# Nanobody changes against a PadR-family regulator

The target is an actinomycete protein containing the N-terminal domain of a PadR transcription regulator.

Target sequence: MRGASTRLFLLAELASRGEAHGHELRREAALGRAEMWSEVGIGSIYSTLRRMAEEGLLRVVRSEREGAMPERTVYALTAEGRKELSVLRAAMLREVVVGTDPFDLALACSADVPVQELRDVVTDRLSTLRVRISELEHLRISAGPHLDERDHLLFEHLLIRLRADIDWHEGLFAVFERKRNND

Starting nanobody, numbered sequentially like the target: QVQLVESGGGLVQPGGSLRLSCAASGSDFIVHIHGWYRQAPGKQRELVAHITYLGGTDYADSVKGRFTISRDNAKNTVYLQMNSLKPEDTAVYYCNERLMRFGFGSNPRREDDGSWGQGTQVTVSS

Here is the predicted structure of the unmutated complex.
């Protein structure tokens, strides 16, 4: 997942820019777009660029003289890189991902946790989720002039997921309230 | 008219700390990436740290664990807390504001696009 997302991000960014320094590509990964849409491995950007160049997907347009470091190396796509972009994009467009949340495992292992503590945990999680959705709604409104139709759809997707998670947590809180009342 | 005003630079001994501030005005703070860059004499300007509205941060490897970028959205101000300073941290530090890229259709070909402050000198010397 993370490796494929990082490869797709880099291939797509280079296709869009034509050529770019490694440091520009790392900066684009950190701009929040990758954070909003996928888990791009920022710490692996440079090693991934080097590997894709070794695979023939990228070519080095030019390199800084001393210490041919990826961050200062200019990359561009090869014909093979453009083919890989199409293959990865097609595969990821068809893949259905059901994400996992560490909370789910912790909850599954929580039979010995007092119900009051579980209620407090859910209350804290709800507070965090409500702040996050408010921040995203504010960002979406302020970013509106900069968004195209796909961007709007992706924001809506994030917001729908957060609303669904809030609804589930509210139901979970109600379950833990009923357990107290039955004591 | 975007203005970025840095402050907090100065002379400090190795191992010391400084806190840089960058007050931004004239732009929509929330849709921009804010960051600190530095330029030592005879060297290219290099990224130190970035921060986004959602709290995403990125640091140069040379400063990880020693520097912390933060922001105050109510004051449109970005901070850089610099701890455990070393002589190699000596440079002019620049605040930068760049439009956050939201989609591939919005191509920011402009590497140095955005606004820059005038810089503040940080000197680490015994």
């Amino acid at each position: 997942m993370r490796g494929a997302s990082t490869r797709l991000f880099l291939l797509a960014e280079l296709a869009s820019r034509g050529e770019a320094h490694g440091h520009e590509l790392r900066r684009e990964a950190a701009l929040g777009r990758a954070e909003m849409w996928s888990e791009v491995g920022i710490g692996s950007i440079y090693s991934t660029l080097r590997r894709m160049a070794e695979e023939g997907l990228l070519r080095v347009v030019r390199s800084e003289r001393e210490g041919a470091m990826p961050e200062r190396t200019v990359y561009a796509l090869t014909a093979e890189g453009r083919k890989e972009l199409s293959v990865l994009r097609a595969a990821m467009l068809r893949e259905v991902v059901v994400g996992t949340d560490p909370f789910d495992l912790a909850l599954a292992c929580s039979a010995d946790v007092p119900v009051q503590e579980l209620r407090d945990v859910v209350t804290d999680r709800l507070s965090t989720l409500r702040v996050r959705i408010s921040e995203l709604e504010h960002l979406r409104i302020s970013a509106g002039p900069h968004l195209d139709e796909r961007d709007h759809l992706l924001f809506e997707h994030l917001l729908i997921r957060l609303r669904a998670d809030i609804d589930w947590h509210e139901g979970l809180f109600a379950v833990f309230e009923r357990k107290r009342n039955n004591d | 008219q975007v203005q970025l005003v840095e402050s907090g630079g100065g002379l400090v001994q190795p191992g010391g700390s400084l806190r840089l501030s960058c007050a931004a005005s004239g732009s929509d703070f929330i849709v921009h990436i804010h960051g600190w860059y530095r330029q030592a004499p005879g060297k290219q300007r290099e990224l130190v740290a970035h921060i986004t509205y959602l709290g995403g941060t990125d640091y140069a490897d040379s400063v990880k664990g020693r520097f912390t970028i933060s922001r105050d959205n109510a004051k449109n101000t970005v901070y850089l807390q610099m701890n455990s300073l070393k002589p190699e941290d000596t440079a002019v530090y620049y605040c930068n504001e760049r439009l956050m890229r939201f989609g591939f259709g919005s191509n920011p070909r402009r590497e140095d696009d955005g606004s820059w402050g005038q810089g503040t000198q940080v000197t680490v010397s015994s």

The site is mostly helical. One part of the target presents Phe9, Glu13, Arg26, Arg27, Glu28 and Leu31, and another runs from Glu135 to Phe155, mixing leucines with polar residues. All structures and binding outcomes here are predictions from modelling, not measurements.

## Trial 1: G56S

G56S in CDR2 leaves predicted affinity about level. Gly56 only grazes the target's Glu35, whereas serine hydrogen-bonds to it. Meanwhile the binder's Leu54 and Asp58 lose packing on the target's Leu139 and Ala30, respectively, which may offset the gain. The starting design remains the current lead.

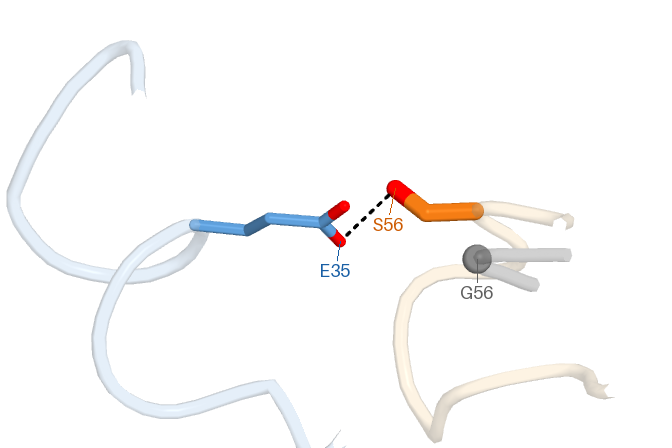
G56S beside the target's Glu35, with the old side chain gray, the new one orange and target residues blue. Each close-up shows one of several predicted models, with close polar atoms joined by dashes; the text counts only contacts that most of the models share.

## Trial 2: R101H and D113Y

R101H and D113Y, both in CDR3, are predicted to be tolerated, with no clear gain. Arg101 forms salt bridges with the target's Glu13 and Glu28 but also lies near its Arg17 and Arg33. Histidine makes just a hydrogen bond to Glu28, so lost attraction and relieved repulsion may cancel. Position 113 has no lasting contact either way. Neither change is kept.

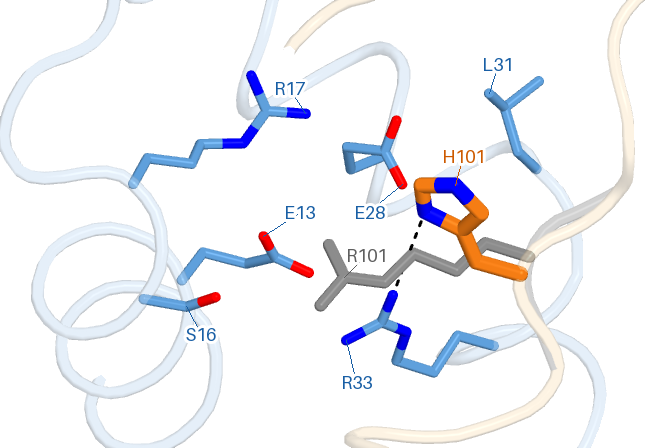
R101H among the target's Glu13, Ser16, Arg17, Glu28 and Arg33.

## Trial 3: D28S and F104E

With D28S in CDR1 and F104E in CDR3, predicted affinity falls. Asp28 only brushes the target's Ser142, while Phe104 rests against its Phe9, Ala12 and Arg33. A carboxylate would suit that largely nonpolar patch poorly, but the variant has no reliable pose and the changes cannot be separated. Both are dropped.

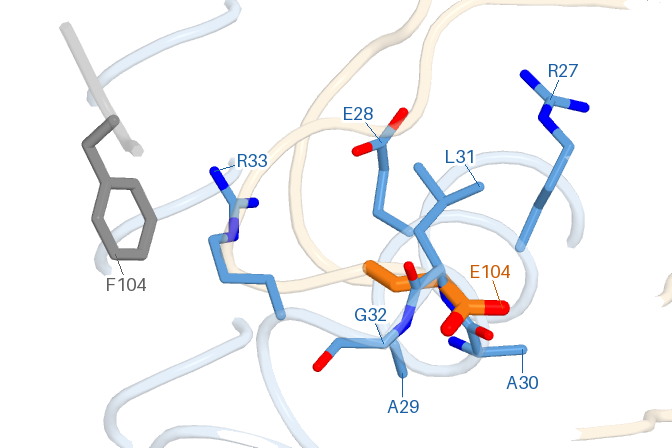
F104E, overlaid on the earlier design's pose, near target residues Arg27 through Arg33.

## Trial 4: H50A

H50A in CDR2 makes the modelled interaction much stronger. His50 lies against the target's Arg27, whereas alanine touches its Leu31. The binder's Leu47 now packs on Arg27, and its Asp58 gains a salt bridge to Arg27 and contact with Leu31. Removing the ring probably makes room for these neighbours to engage the target. This becomes the current lead.

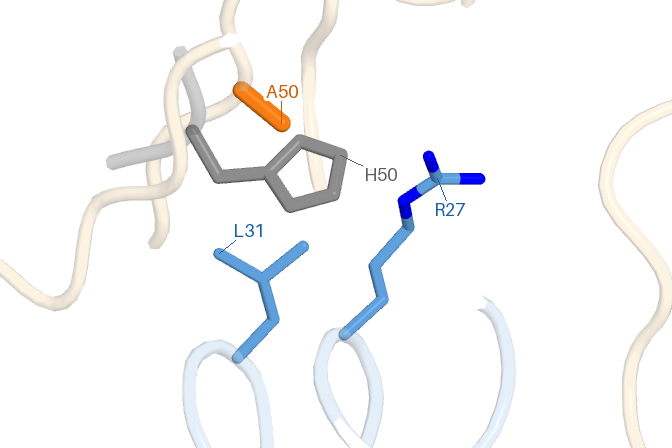
H50A with the target's Arg27 and Leu31.

## Trial 5: A50H and Y53F

The CDR2 pair A50H and Y53F is far inferior by the score. The restored histidine finds no stable partner, and the binder's Leu47 and Asp58 lose their packing and salt bridge with the target's Arg27. Phe53 keeps tyrosine's contacts with the target's Glu135 and Leu139. Given trial 4, position 50 is the likelier cause, though the missing hydroxyl may contribute. The current lead stands.

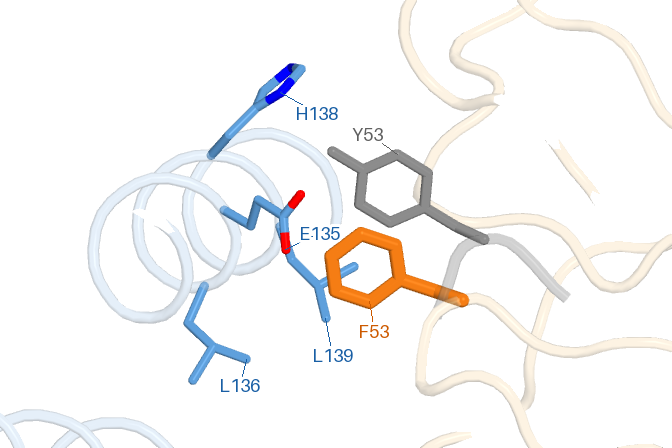
Y53F beside the target's Glu135, Leu136, His138 and Leu139.

## Trial 6: T52L and R101H

Combining T52L in CDR2 with R101H is predicted to diminish binding. Leucine touches the target's Leu31 just as threonine does, but the neighbouring Tyr53 loses the target's Glu135 and Leu139. His101 trades bonds to the target's Glu13 and Ser16 for a hydrogen bond to Glu28. Since R101H is tolerated in trial 2, bulk at 52 is suspect, although the background differs. Neither is retained.

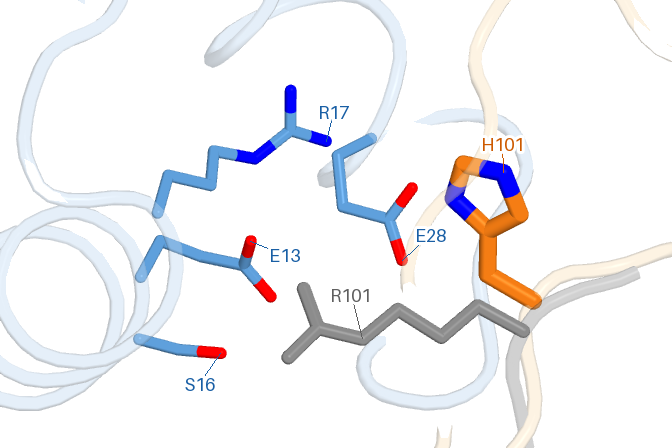
R101H with the target's Glu13, Ser16, Arg17 and Glu28.

## Trial 7: L54F

L54F in CDR2 weakens the modelled interaction. Leucine fits against the target's Glu135, Leu136 and Leu139, while phenylalanine reaches only Leu139, and the binder's Tyr53 again loses its packing. The flat ring seems to fit this helix less well than a branched chain. Leucine stays.

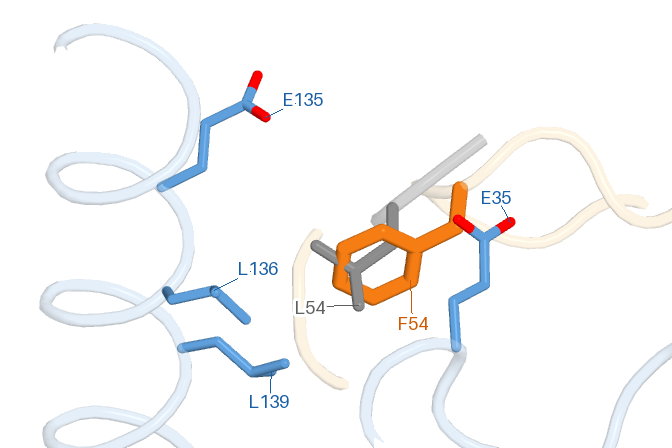
L54F near the target's Glu35, Glu135, Leu136 and Leu139.

## Trial 8: L99N

Predicted affinity falls sharply with L99N in CDR3. Leu99 packs against the target's His146, and a polar amide probably cannot replace that nonpolar surface. Leucine may also support the loop, but without a dependable pose for the variant the cause is uncertain. The change is discarded.

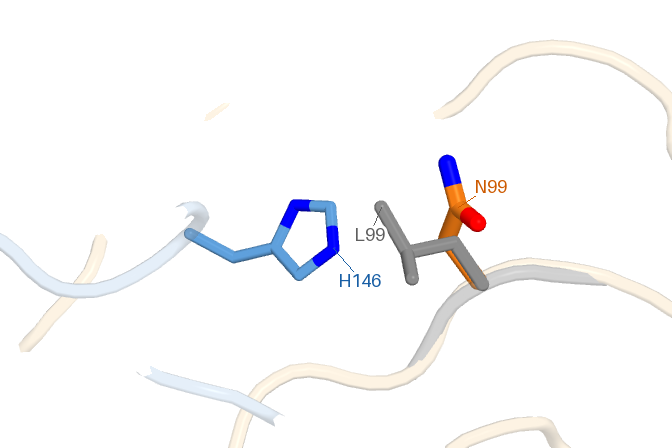
L99N, placed on the earlier design's pose, beside the target's His146.

## Trial 9: G56D

G56D is predicted to be very damaging. Gly56 skims the target's Ala30 and Leu31, and the aspartate variant yields no trustworthy pose. Serine is tolerated here in the starting design, so aspartate's charge or extra size is a likelier problem than simply losing glycine. Glycine remains.

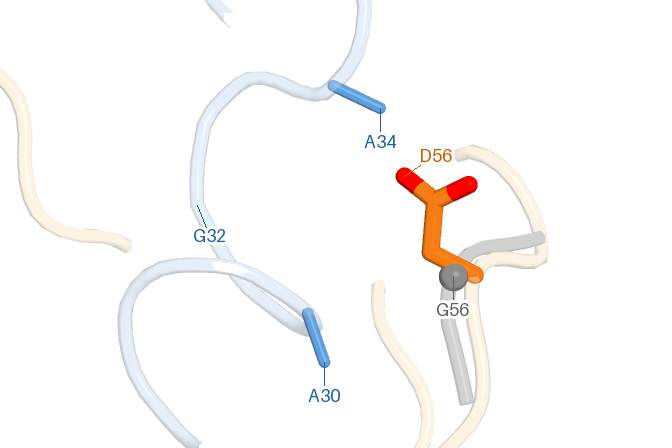
G56D, superposed on the earlier design's pose, near the target's Ala30, Gly32 and Ala34.

## Trial 10: T57L and F102V

T57L in CDR2 with F102V in CDR3 is inferior by the score. Position 57 stays marginal to the interface. Valine keeps Phe102's contacts with the target's Ala143 and Leu147 and adds Phe155, but loses Arg33, Leu139 and His146. The binder's Phe104 also loses packing. Shorter reach at 102 is a plausible cause, though it is not tested alone. Both changes are dropped.

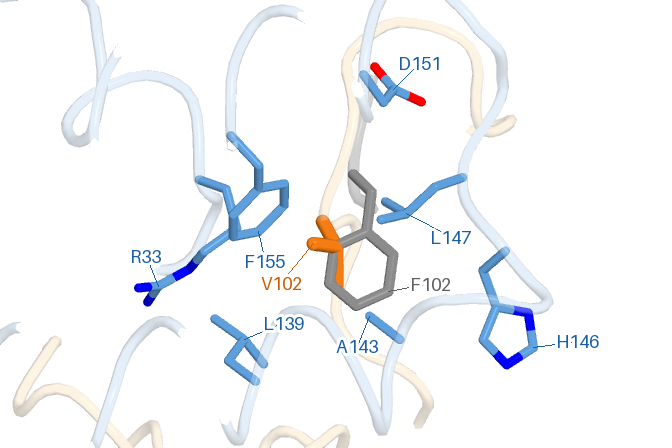
F102V among the target's Arg33, Leu139, Ala143, His146, Leu147 and Phe155.

## Trial 11: I33E and M100Q

I33E in CDR1 with M100Q in CDR3 is predicted to boost binding. Glu33 largely gives up isoleucine's contact with the target's Leu31. Gln100 replaces methionine's packing on the target's Gly32 and Arg33 with a hydrogen bond to Glu35, a natural partner for an amide. The binder's Asp61 gains a salt bridge to the target's Arg26, while its Asp58 goes from bridging Arg27 to packing against it. Neither change can take sole credit, and both enter the current lead.

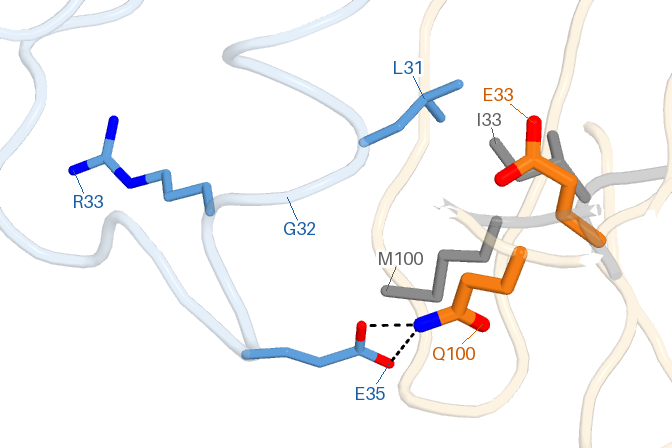
M100Q and I33E with the target's Leu31, Gly32, Arg33 and Glu35.

## Trial 12: L54Y and G103D

With L54Y and the CDR3 change G103D, the modelled interaction gets much weaker. Of leucine's target partners, Glu35, Glu135, Leu136 and Leu139, tyrosine keeps only the last, echoing L54F. Asp103 brings a negative charge to the fringe of the target's Asp151, which could add a penalty. The current lead is unchanged.

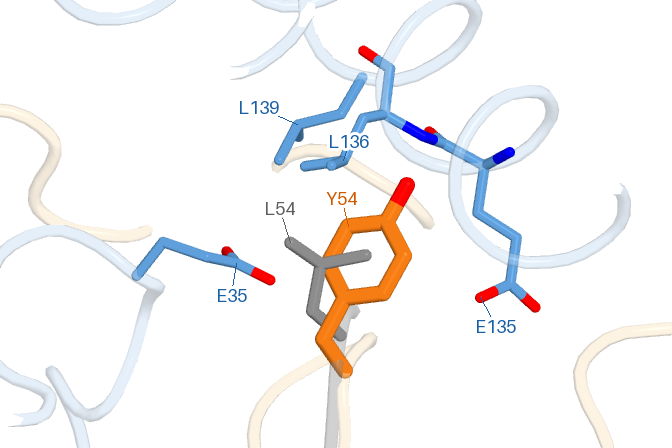
L54Y against the target's Glu35, Glu135, Leu136 and Leu139.

## Trial 13: F104A

F104A alone lowers predicted affinity. The phenyl ring contacts the target's Phe9, Ala12, Glu13 and Trp37, whereas alanine merely grazes Ser16 and Trp37. This aromatic patch appears to need a large nonpolar partner, so phenylalanine stays.

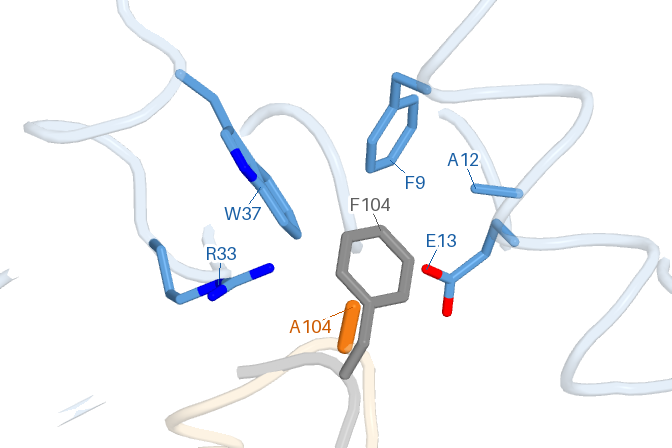
F104A near the target's Phe9, Ala12, Glu13, Arg33 and Trp37.

## Trial 14: Q100V and F104P

Q100V together with F104P is predicted to diminish binding greatly. Valine cannot make glutamine's hydrogen bond to the target's Glu35. Proline still touches the target's Phe9, Glu13 and Trp37, but it is smaller and constrains the backbone. The binder's Tyr53 and Asp58 also lose packing, suggesting a wider shift. Either change could be responsible, and neither is kept.

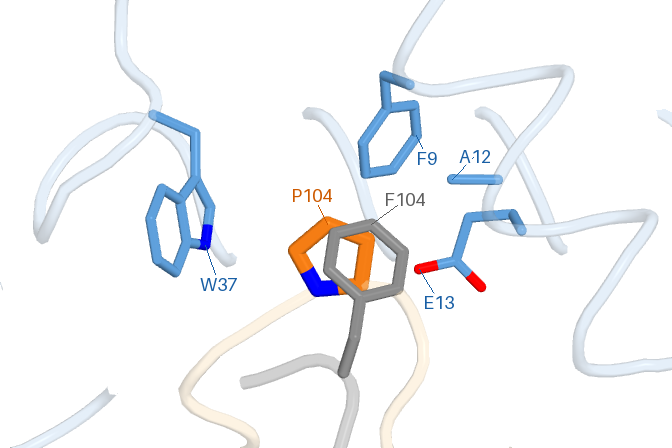
F104P with the target's Phe9, Ala12, Glu13 and Trp37.

## Trial 15: I30P and Y53D

Predicted affinity falls steeply with I30P in CDR1 and Y53D in CDR2. Ile30 and Tyr53 both cover the target's Leu139, also touching His138 and Glu135, respectively. Proline may distort CDR1, and aspartate would put like charge near Glu135, but no reliable pose confirms either idea. Both are set aside.

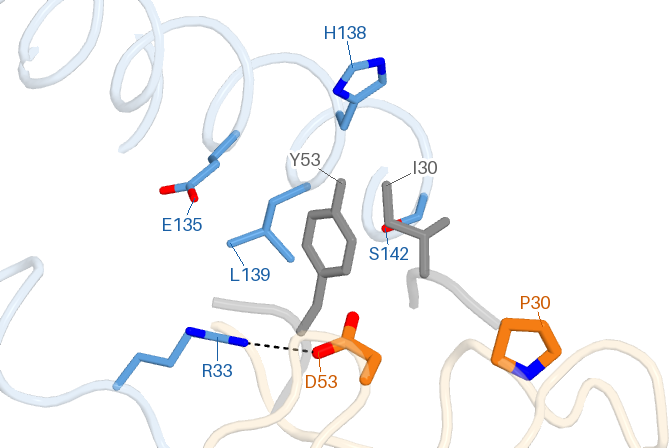
Y53D and I30P, mapped onto the earlier design's pose, near the target's Glu135, His138, Leu139 and Ser142.

## Trial 16: T52E

T52E is predicted to be damaging. Glutamate still packs on the target's Leu31, and elsewhere the binder's Tyr37 gains a hydrogen bond to the target's Arg27 while its Arg98 nears that same positive charge. These contacts do not clearly explain the loss, though with T52L they hint at a preference for a small residue. Threonine remains.

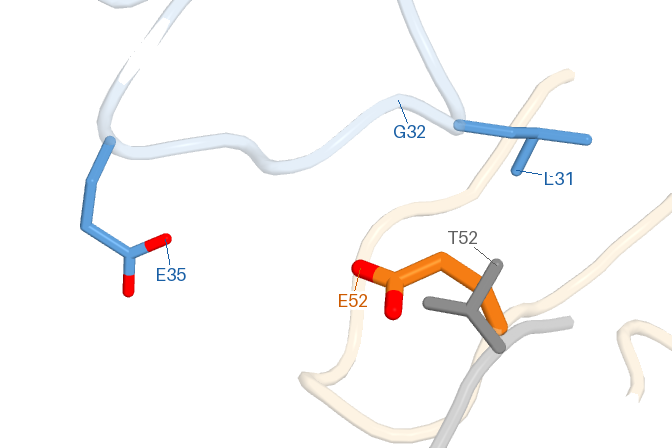
T52E beside the target's Leu31, Gly32 and Glu35.

## What this target wants from a binder

The best design comes from trial 11 and carries I33E, H50A and M100Q. It is far superior to the start by the score, with a moderately confident predicted interface.

Final sequence: QVQLVESGGGLVQPGGSLRLSCAASGSDFIVHEHGWYRQAPGKQRELVAAITYLGGTDYADSVKGRFTISRDNAKNTVYLQMNSLKPEDTAVYYCNERLQRFGFGSNPRREDDGSWGQGTQVTVSS

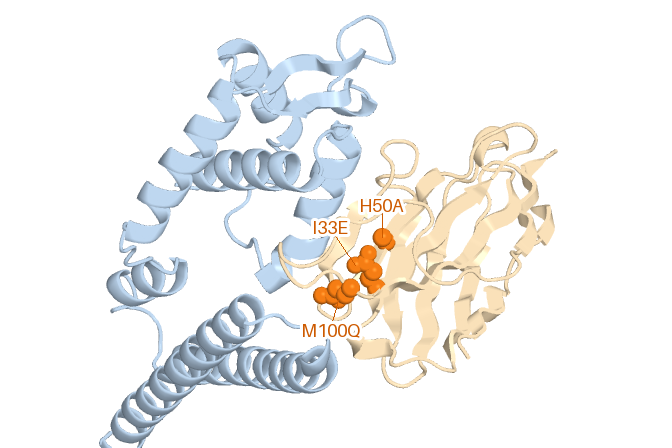
The final complex, with the target pale blue, the binder pale orange and side chains that differ from the start as orange spheres.

The predictions favor a small residue at binder position 50, leaving Leu47 and Asp58 room to meet the target's Arg27 and, for Asp58, Leu31. They also favor nonpolar coverage of three target patches: Leu54 on Leu136 and Leu139, Leu99 on His146, and Phe104 on Phe9 and Trp37. Ile30, Tyr53 and Phe102 add packing, though their support comes only from paired changes.

Among polar contacts, the binder's Asp58 and Asp61 pair with the target's Arg26, and its Gln100 bonds to Glu35. Gln100 and Glu33 are best carried together, since their predicted benefit is shown only as a pair.

The predictions argue against histidine at 50, aromatic rings at 54, aspartate at 56, asparagine at 99, small residues at 104 and probably longer side chains at 52. An added hydrogen bond, as with Ser56, does not by itself guarantee higher predicted affinity.